# Designing a minibinder against a plant MATH domain

A β-sheet surface that mixes aromatic rings with charged and polar side chains poses an awkward chemical problem: a binder must cover the rings while replacing the hydrogen bonds that the polar groups made with water. This run explored such a site on a MATH domain-containing protein from a flowering plant (Mesangiospermae), using a 68-residue minibinder.

Target sequence: MSDSKVETISRLAQWRIDNFGPCTYRRSESFKVGLWNWHLSIEKNRYLYVRLFPEPGRVLKDQFPIAKFVVRVSNVGVNRRNYVSPVHERLLRTNEDFVWPVESNFQGRFIIDVEFLDLKLCPLNVSTYRESHVSVPFNAVGFTV

Starting binder: GRPGIFVVIILVPADPEDPGVFFRAARLIRRERRALRRRGIPSVFFVALRGRLYRYNPREDSISLVPQ

All structures and binding outcomes here were computed, and none was measured. Each step made replacements in the reference, meaning the best design up to that point.

## L11N, F22D and E60K

Binder L11, in the first strand, packed and made a backbone hydrogen bond with target N139. Binder F22, in the helix, lay against target T24, Y25 and E43, and loop residue E60 formed a salt bridge with target R26.

For this binder, the three replacements were predicted to hinder binding severely. No reliable pose emerged. Lost hydrophobic surface and a lysine facing an arginine were both plausible causes, but could not be separated.

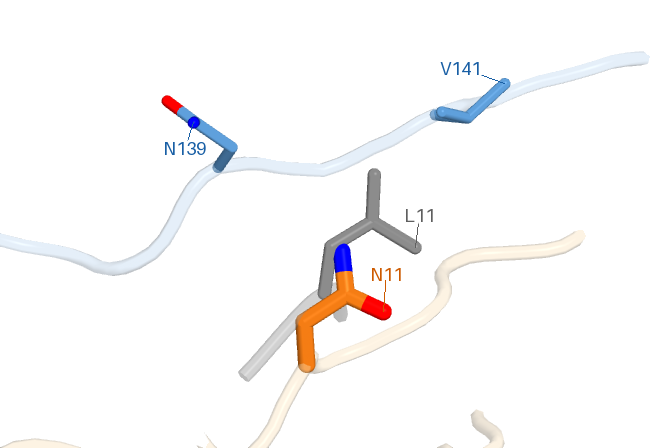
L11N overlaid on the earlier pose near target N139 and V141, with the old side chain gray, the new one orange and target residues blue. Dashes in these pictures mark polar contacts in a single prediction; some don't hold up in repeat predictions, and the text doesn't count them.

## P19N

Binder P19, in the loop before the helix, rested on target Y49. Predicted binding under P19N was improved, and the variant became the reference.

Asparagine kept the same packing, so the contacts did not explain the gain. A more flexible loop with a polar amide may have suited this surface.

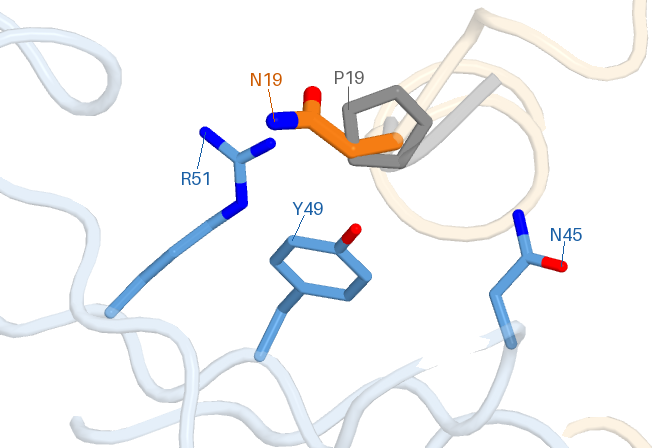
P19N with target N45, Y49 and R51.

## F6R and E32Q

Binder F6, in the first strand, packed against target G142 and F143, while E32, in the helix, had no lasting target contact. With both replacements in place, the binder was predicted to outperform the reference, and both were kept.

R6 still lay against target F143 and added a hydrogen bond to T144, although binder I9 lost its packing on F143. Q32 made no lasting contact either. The new bond or the more positive overall charge may have helped.

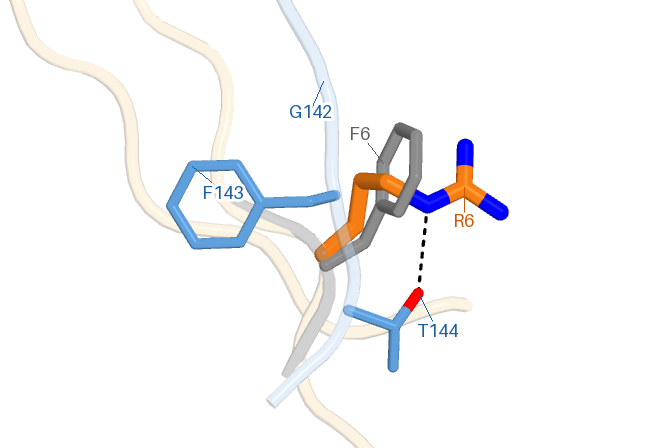
F6R with target G142, F143 and T144.

## R30I

Binder R30, in the helix, hydrogen-bonded to target Y25 and packed against target R27 despite their like charges. R30I was predicted to hinder binding greatly and was dropped.

Isoleucine lost the hydrogen bond and only grazed target R27. Arginine's reach and polar tip apparently outweighed any repulsion.

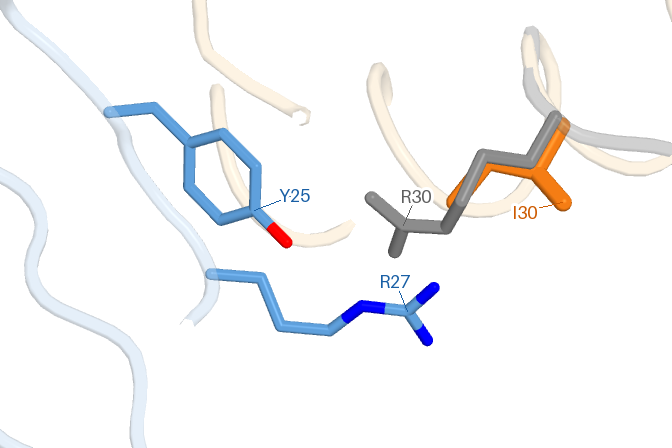
R30I with target Y25 and R27.

## L49Y

Binder L49, in the second strand, had no persistent contact with the target. Modelled binding under L49Y was improved, and the replacement was carried forward.

The tyrosine hydrogen-bonded to target N45. Binder D18 also gained packing on target N45 and R46 and a hydrogen bond to the R46 backbone. The longer, polar-tipped side chain probably helped seat the two loops together.

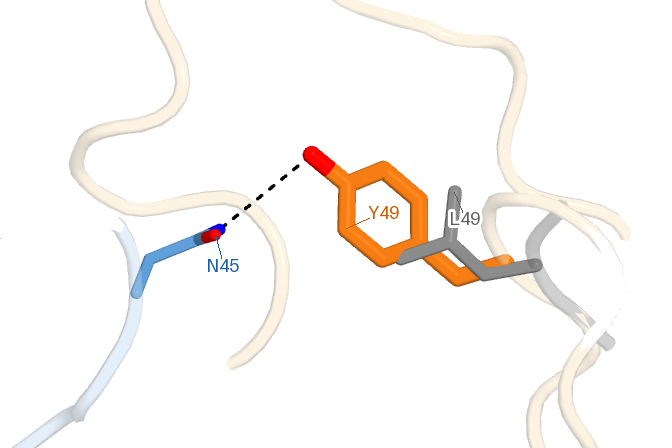
Binder L49Y with target N45.

## R6K and R30F

Binder R6 hydrogen-bonded to target T144, and R30 still engaged target Y25 and R27. With these replacements, the binder was predicted to fall far short of the reference.

K6 only brushed target F143 and T144, and F30 hardly reached target R27. Binder D18 also lost its packing and backbone bond with target R46. As with isoleucine, a nonpolar residue at position 30 gave up the bond to Y25, though R6K may have shared the blame.

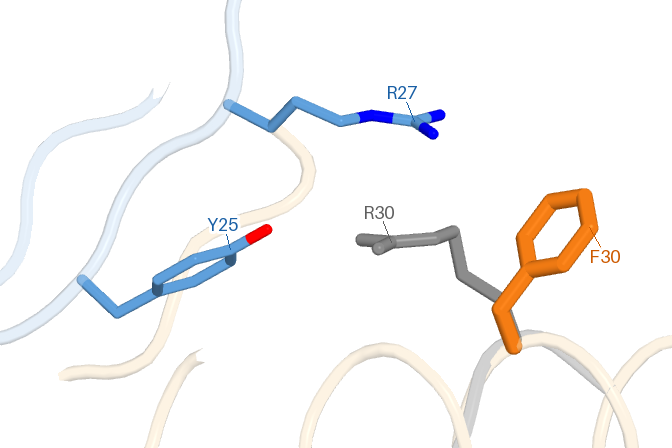
R30F with target Y25 and R27.

## V7P, D18T and R27E

Binder V7 paired with the backbone of target F143 and packed on F143 and V145. Binder D18 touched target N45, R46 and Y49, including a salt bridge to R46. Binder R27, in the helix, by now only grazed target N95.

Together these replacements were predicted to help binding, and all three entered the reference.

T18 gave up the salt bridge but bonded to the backbone of target N45 and kept the bond to Y49. E27 hydrogen-bonded to target N95, and binder F22 gained packing on N45. Proline lacks a backbone NH, and the first strand lost its hydrogen bonds to the target's C-terminal tail. That pairing appeared dispensable, although no single replacement could be credited with the gain.

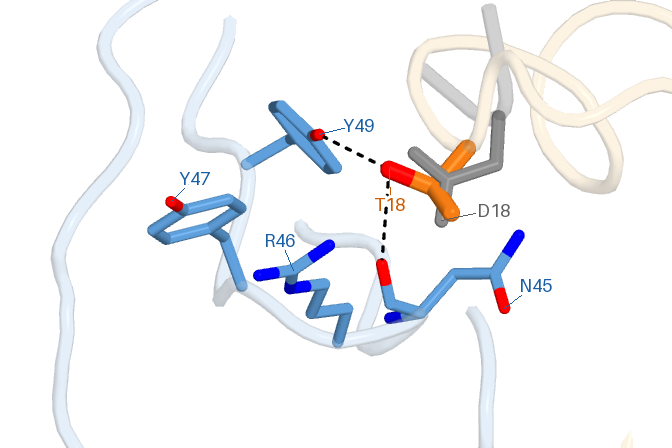
D18T with target N45, R46, Y47 and Y49.

## L65I

Binder L65, in the fourth strand, made a backbone hydrogen bond with target P22. Predicted binding under L65I was essentially preserved, and the reference stayed.

Isoleucine made the same bond, as expected for a contact that did not involve the side chain.

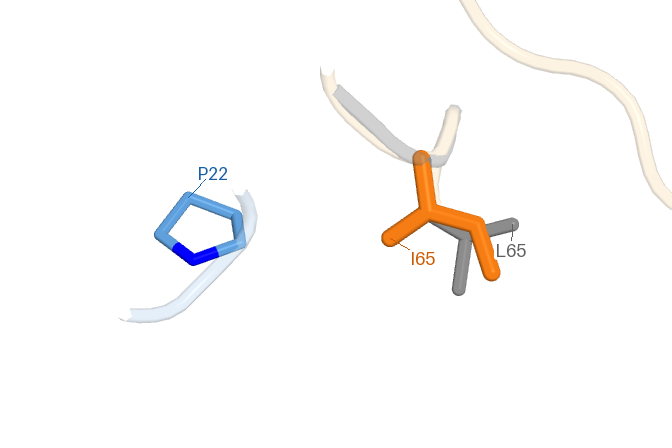
L65I with target P22.

## G20A and F22G

Binder G20 and F22, at the start of the helix, both offered backbone hydrogen bonds to target E43. F22 also packed on target T24, Y25, E43 and N45. With both replaced, the binder was predicted to underperform the reference by a wide margin.

G22 kept the backbone bond but none of the packing, and A20 made only glancing contact with target E43 and R51. Binder T18 also loosened from target N45 and R46. Removing the ring probably left a gap, but alanine may also have strained the turn.

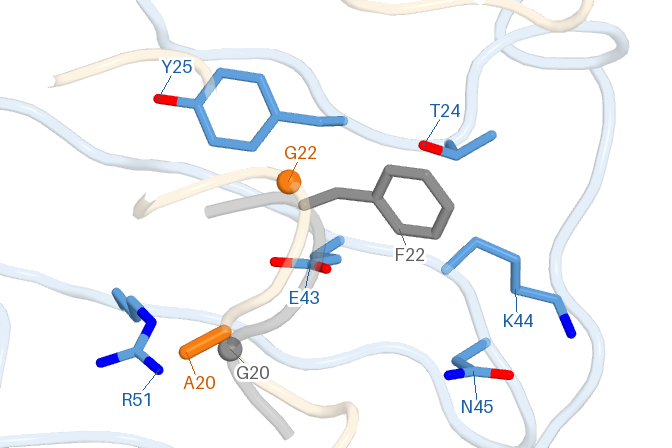
F22G and G20A with target T24, Y25, E43, K44, N45 and R51.

## N19P

In the current reference, binder N19 packed on target Y49 and also hydrogen-bonded to R51. Restoring proline was predicted to hinder binding sharply, so asparagine stayed.

P19 kept the packing but lost the bond, and binder T18 lost packing on target N45 and R46 and its bond to the N45 backbone. This agreed with the earlier P19N step and suggested that position 19 helped position its neighbour.

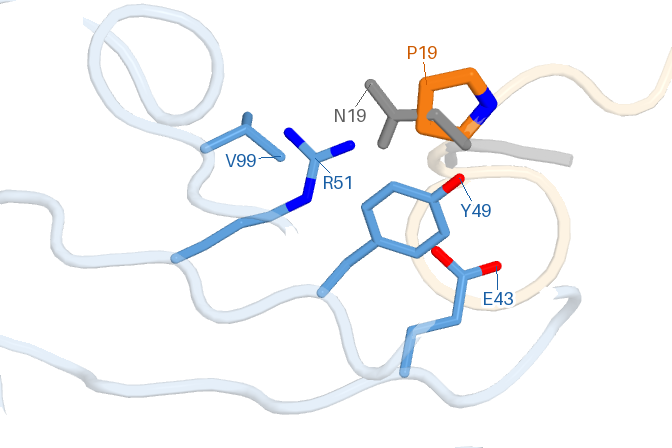
N19P with target E43, Y49, R51 and V99.

## T18D and N19P

These replacements restored the starting loop sequence, where binder T18 and N19 touched target N45, R46, Y49 and R51. Computed binding was heavily impaired.

D18 kept only a backbone bond to target N45, and P19 only its packing on target Y49. Binder G20 lost its bond to target E43, and binder Y49 its bond to N45. Aspartate did not rescue the proline, but since N19P alone had been costly, the effect of T18D remained unclear.

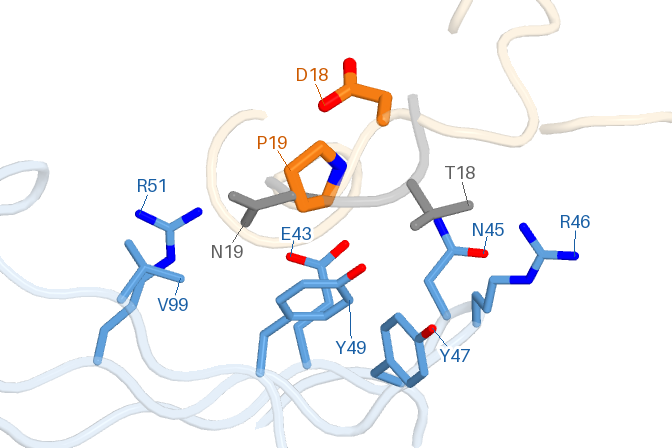
T18D and N19P with target E43, N45, R46, Y47, Y49, R51 and V99.

## V21L

Binder V21, at the start of the helix, touched target E43 through a backbone hydrogen bond. With V21L in place, the binder was predicted to perform far below the reference.

The bond survived, but binder F22 lost its packing on target N45, and binder E60 its backbone bond to target R26. The longer side chain may have shifted the pose, though these changes only partly explained so large a drop.

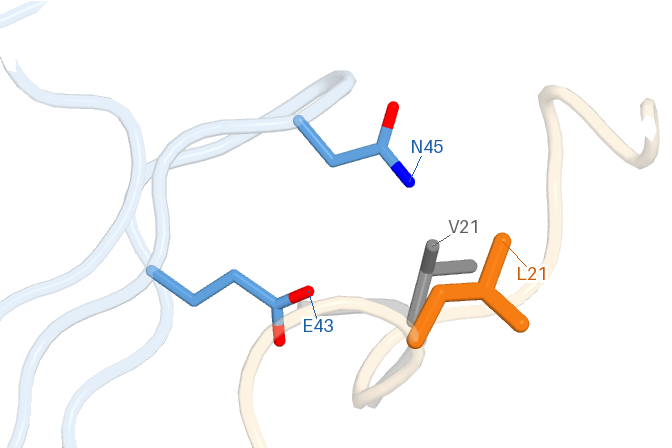
V21L with target E43 and N45.

## V21E

The same binder valine, with its backbone bond to target E43, was replaced by glutamate. This was predicted to hinder binding severely.

The variant had no dependable pose. Repulsion from E43 was possible, but the loss with neutral leucine suggested that valine's compact shape also mattered.

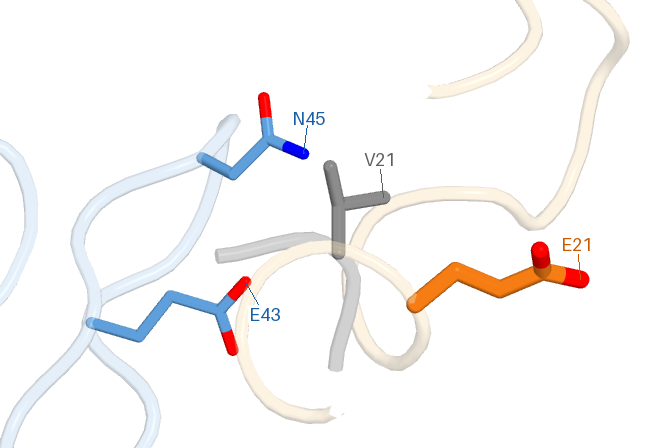
V21E overlaid on the earlier pose, with target E43 and N45.

## F23N

Binder F23, in the helix, packed against target Y25, R51, F53 and N95. Predicted binding under F23N was about unchanged, and the reference kept phenylalanine.

Asparagine still packed on target R51 and hydrogen-bonded to N95, while binder E60 regained its salt bridge with target R26. These polar contacts may have offset the lost aromatic packing.

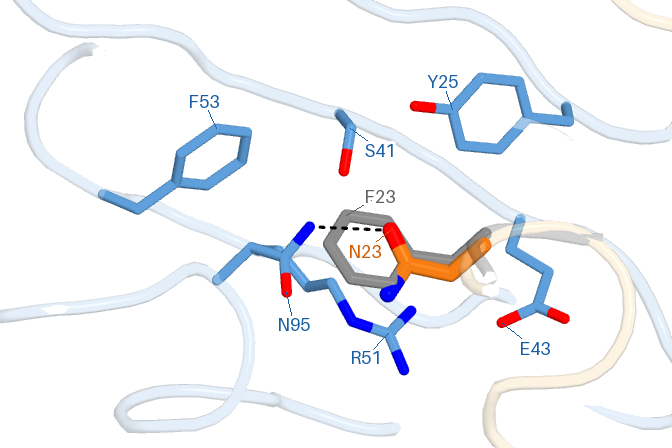
F23N with target Y25, S41, E43, R51, F53 and N95.

## R24E

Binder R24, in the helix, sat close to the like charge of target R51. With R24E in place, the binder was predicted to trail the reference badly.

Glutamate ended up near another like charge, target E96. Binder T18 and F22 also lost contacts with the target's N45–R46 loop. The reversal seemed to exchange one repulsion for another while disturbing the pose.

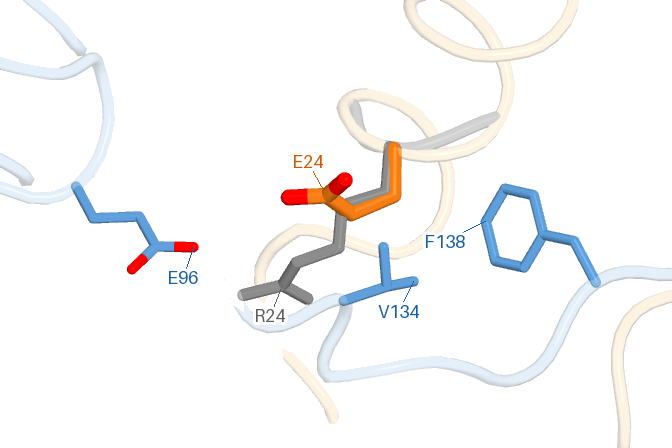
R24E, with the old binder overlaid on the new pose, and target E96, V134 and F138.

## R24Y

Binder R24, still near target R51, was next replaced by an uncharged ring. R24Y was predicted to hinder binding, though less than R24E.

Tyrosine packed on and hydrogen-bonded to target E96. However, binder T18 and F22 again lost contacts with target N45, and binder E27 lost its bond to N95. Both variants suggested that arginine supported the wider interface in a way its own contacts did not reveal.

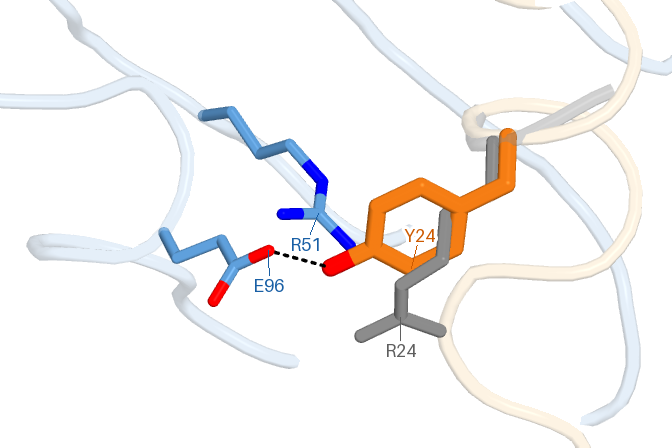
R24Y with target R51 and E96.

## Y54W

Binder Y54, in the third strand, packed on target T24. Modelled binding under Y54W was preserved, and the reference was unchanged.

Tryptophan made the same contact, so its larger ring apparently added little.

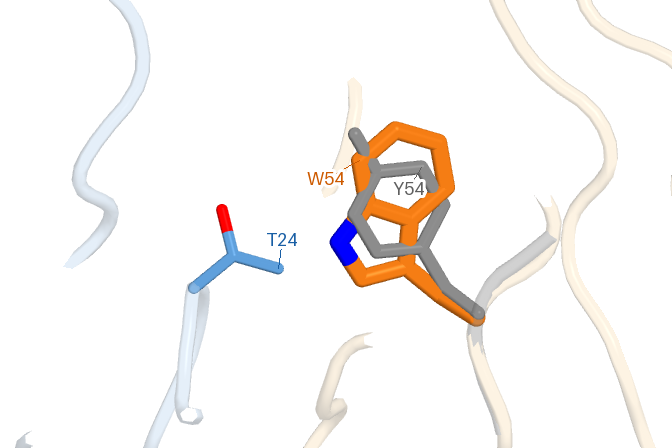
Y54W with target T24.

## The final design

The best design carried F6R, V7P, D18T, P19N, R27E, E32Q and L49Y. It had a confidently modelled interface and was predicted to bind far better than the starting binder.

Final binder: GRPGIRPVIILVPADPETNGVFFRAAELIRRQRRALRRRGIPSVFFVAYRGRLYRYNPREDSISLVPQ

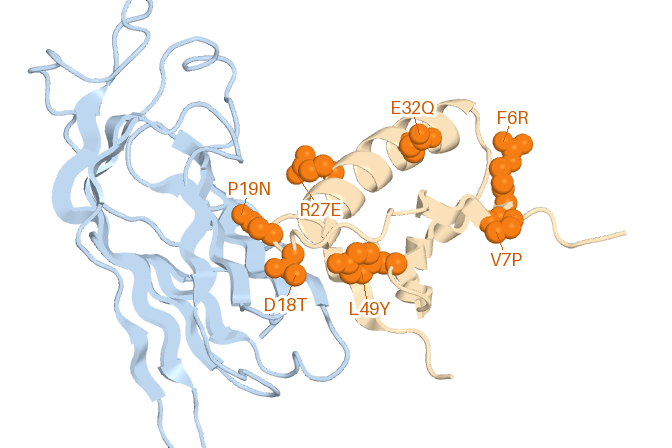
The final complex, with the target pale blue, the binder pale orange and side chains that differ from the start as orange spheres.

## What the target wants from a binder

The predictions favored a polar loop against target N45, R46, Y49 and R51, with asparagine at binder position 19, threonine beside it at 18 and a tyrosine at 49 reaching N45. The backbone of binder residues 20–22 engaged target E43. The favored residues there were glycine, a compact valine and a phenylalanine lying over target T24 and Y25, although only the valine was tested alone.

Along the helix, the models preferred arginine at binder positions 24 and 30, despite nearby positive charges. The binder's fourth strand paired with the target backbone along P22–R27, with I63 packing and D61 forming a salt bridge; neither was varied. Pairing with the target's tail appeared unnecessary.

Binder position 23 tolerated asparagine, 54 tryptophan and 65 isoleucine. The predictions argued against proline at 19, longer side chains at 21, glutamate or tyrosine at 24, nonpolar residues at 30, and combinations that removed the ring at 22.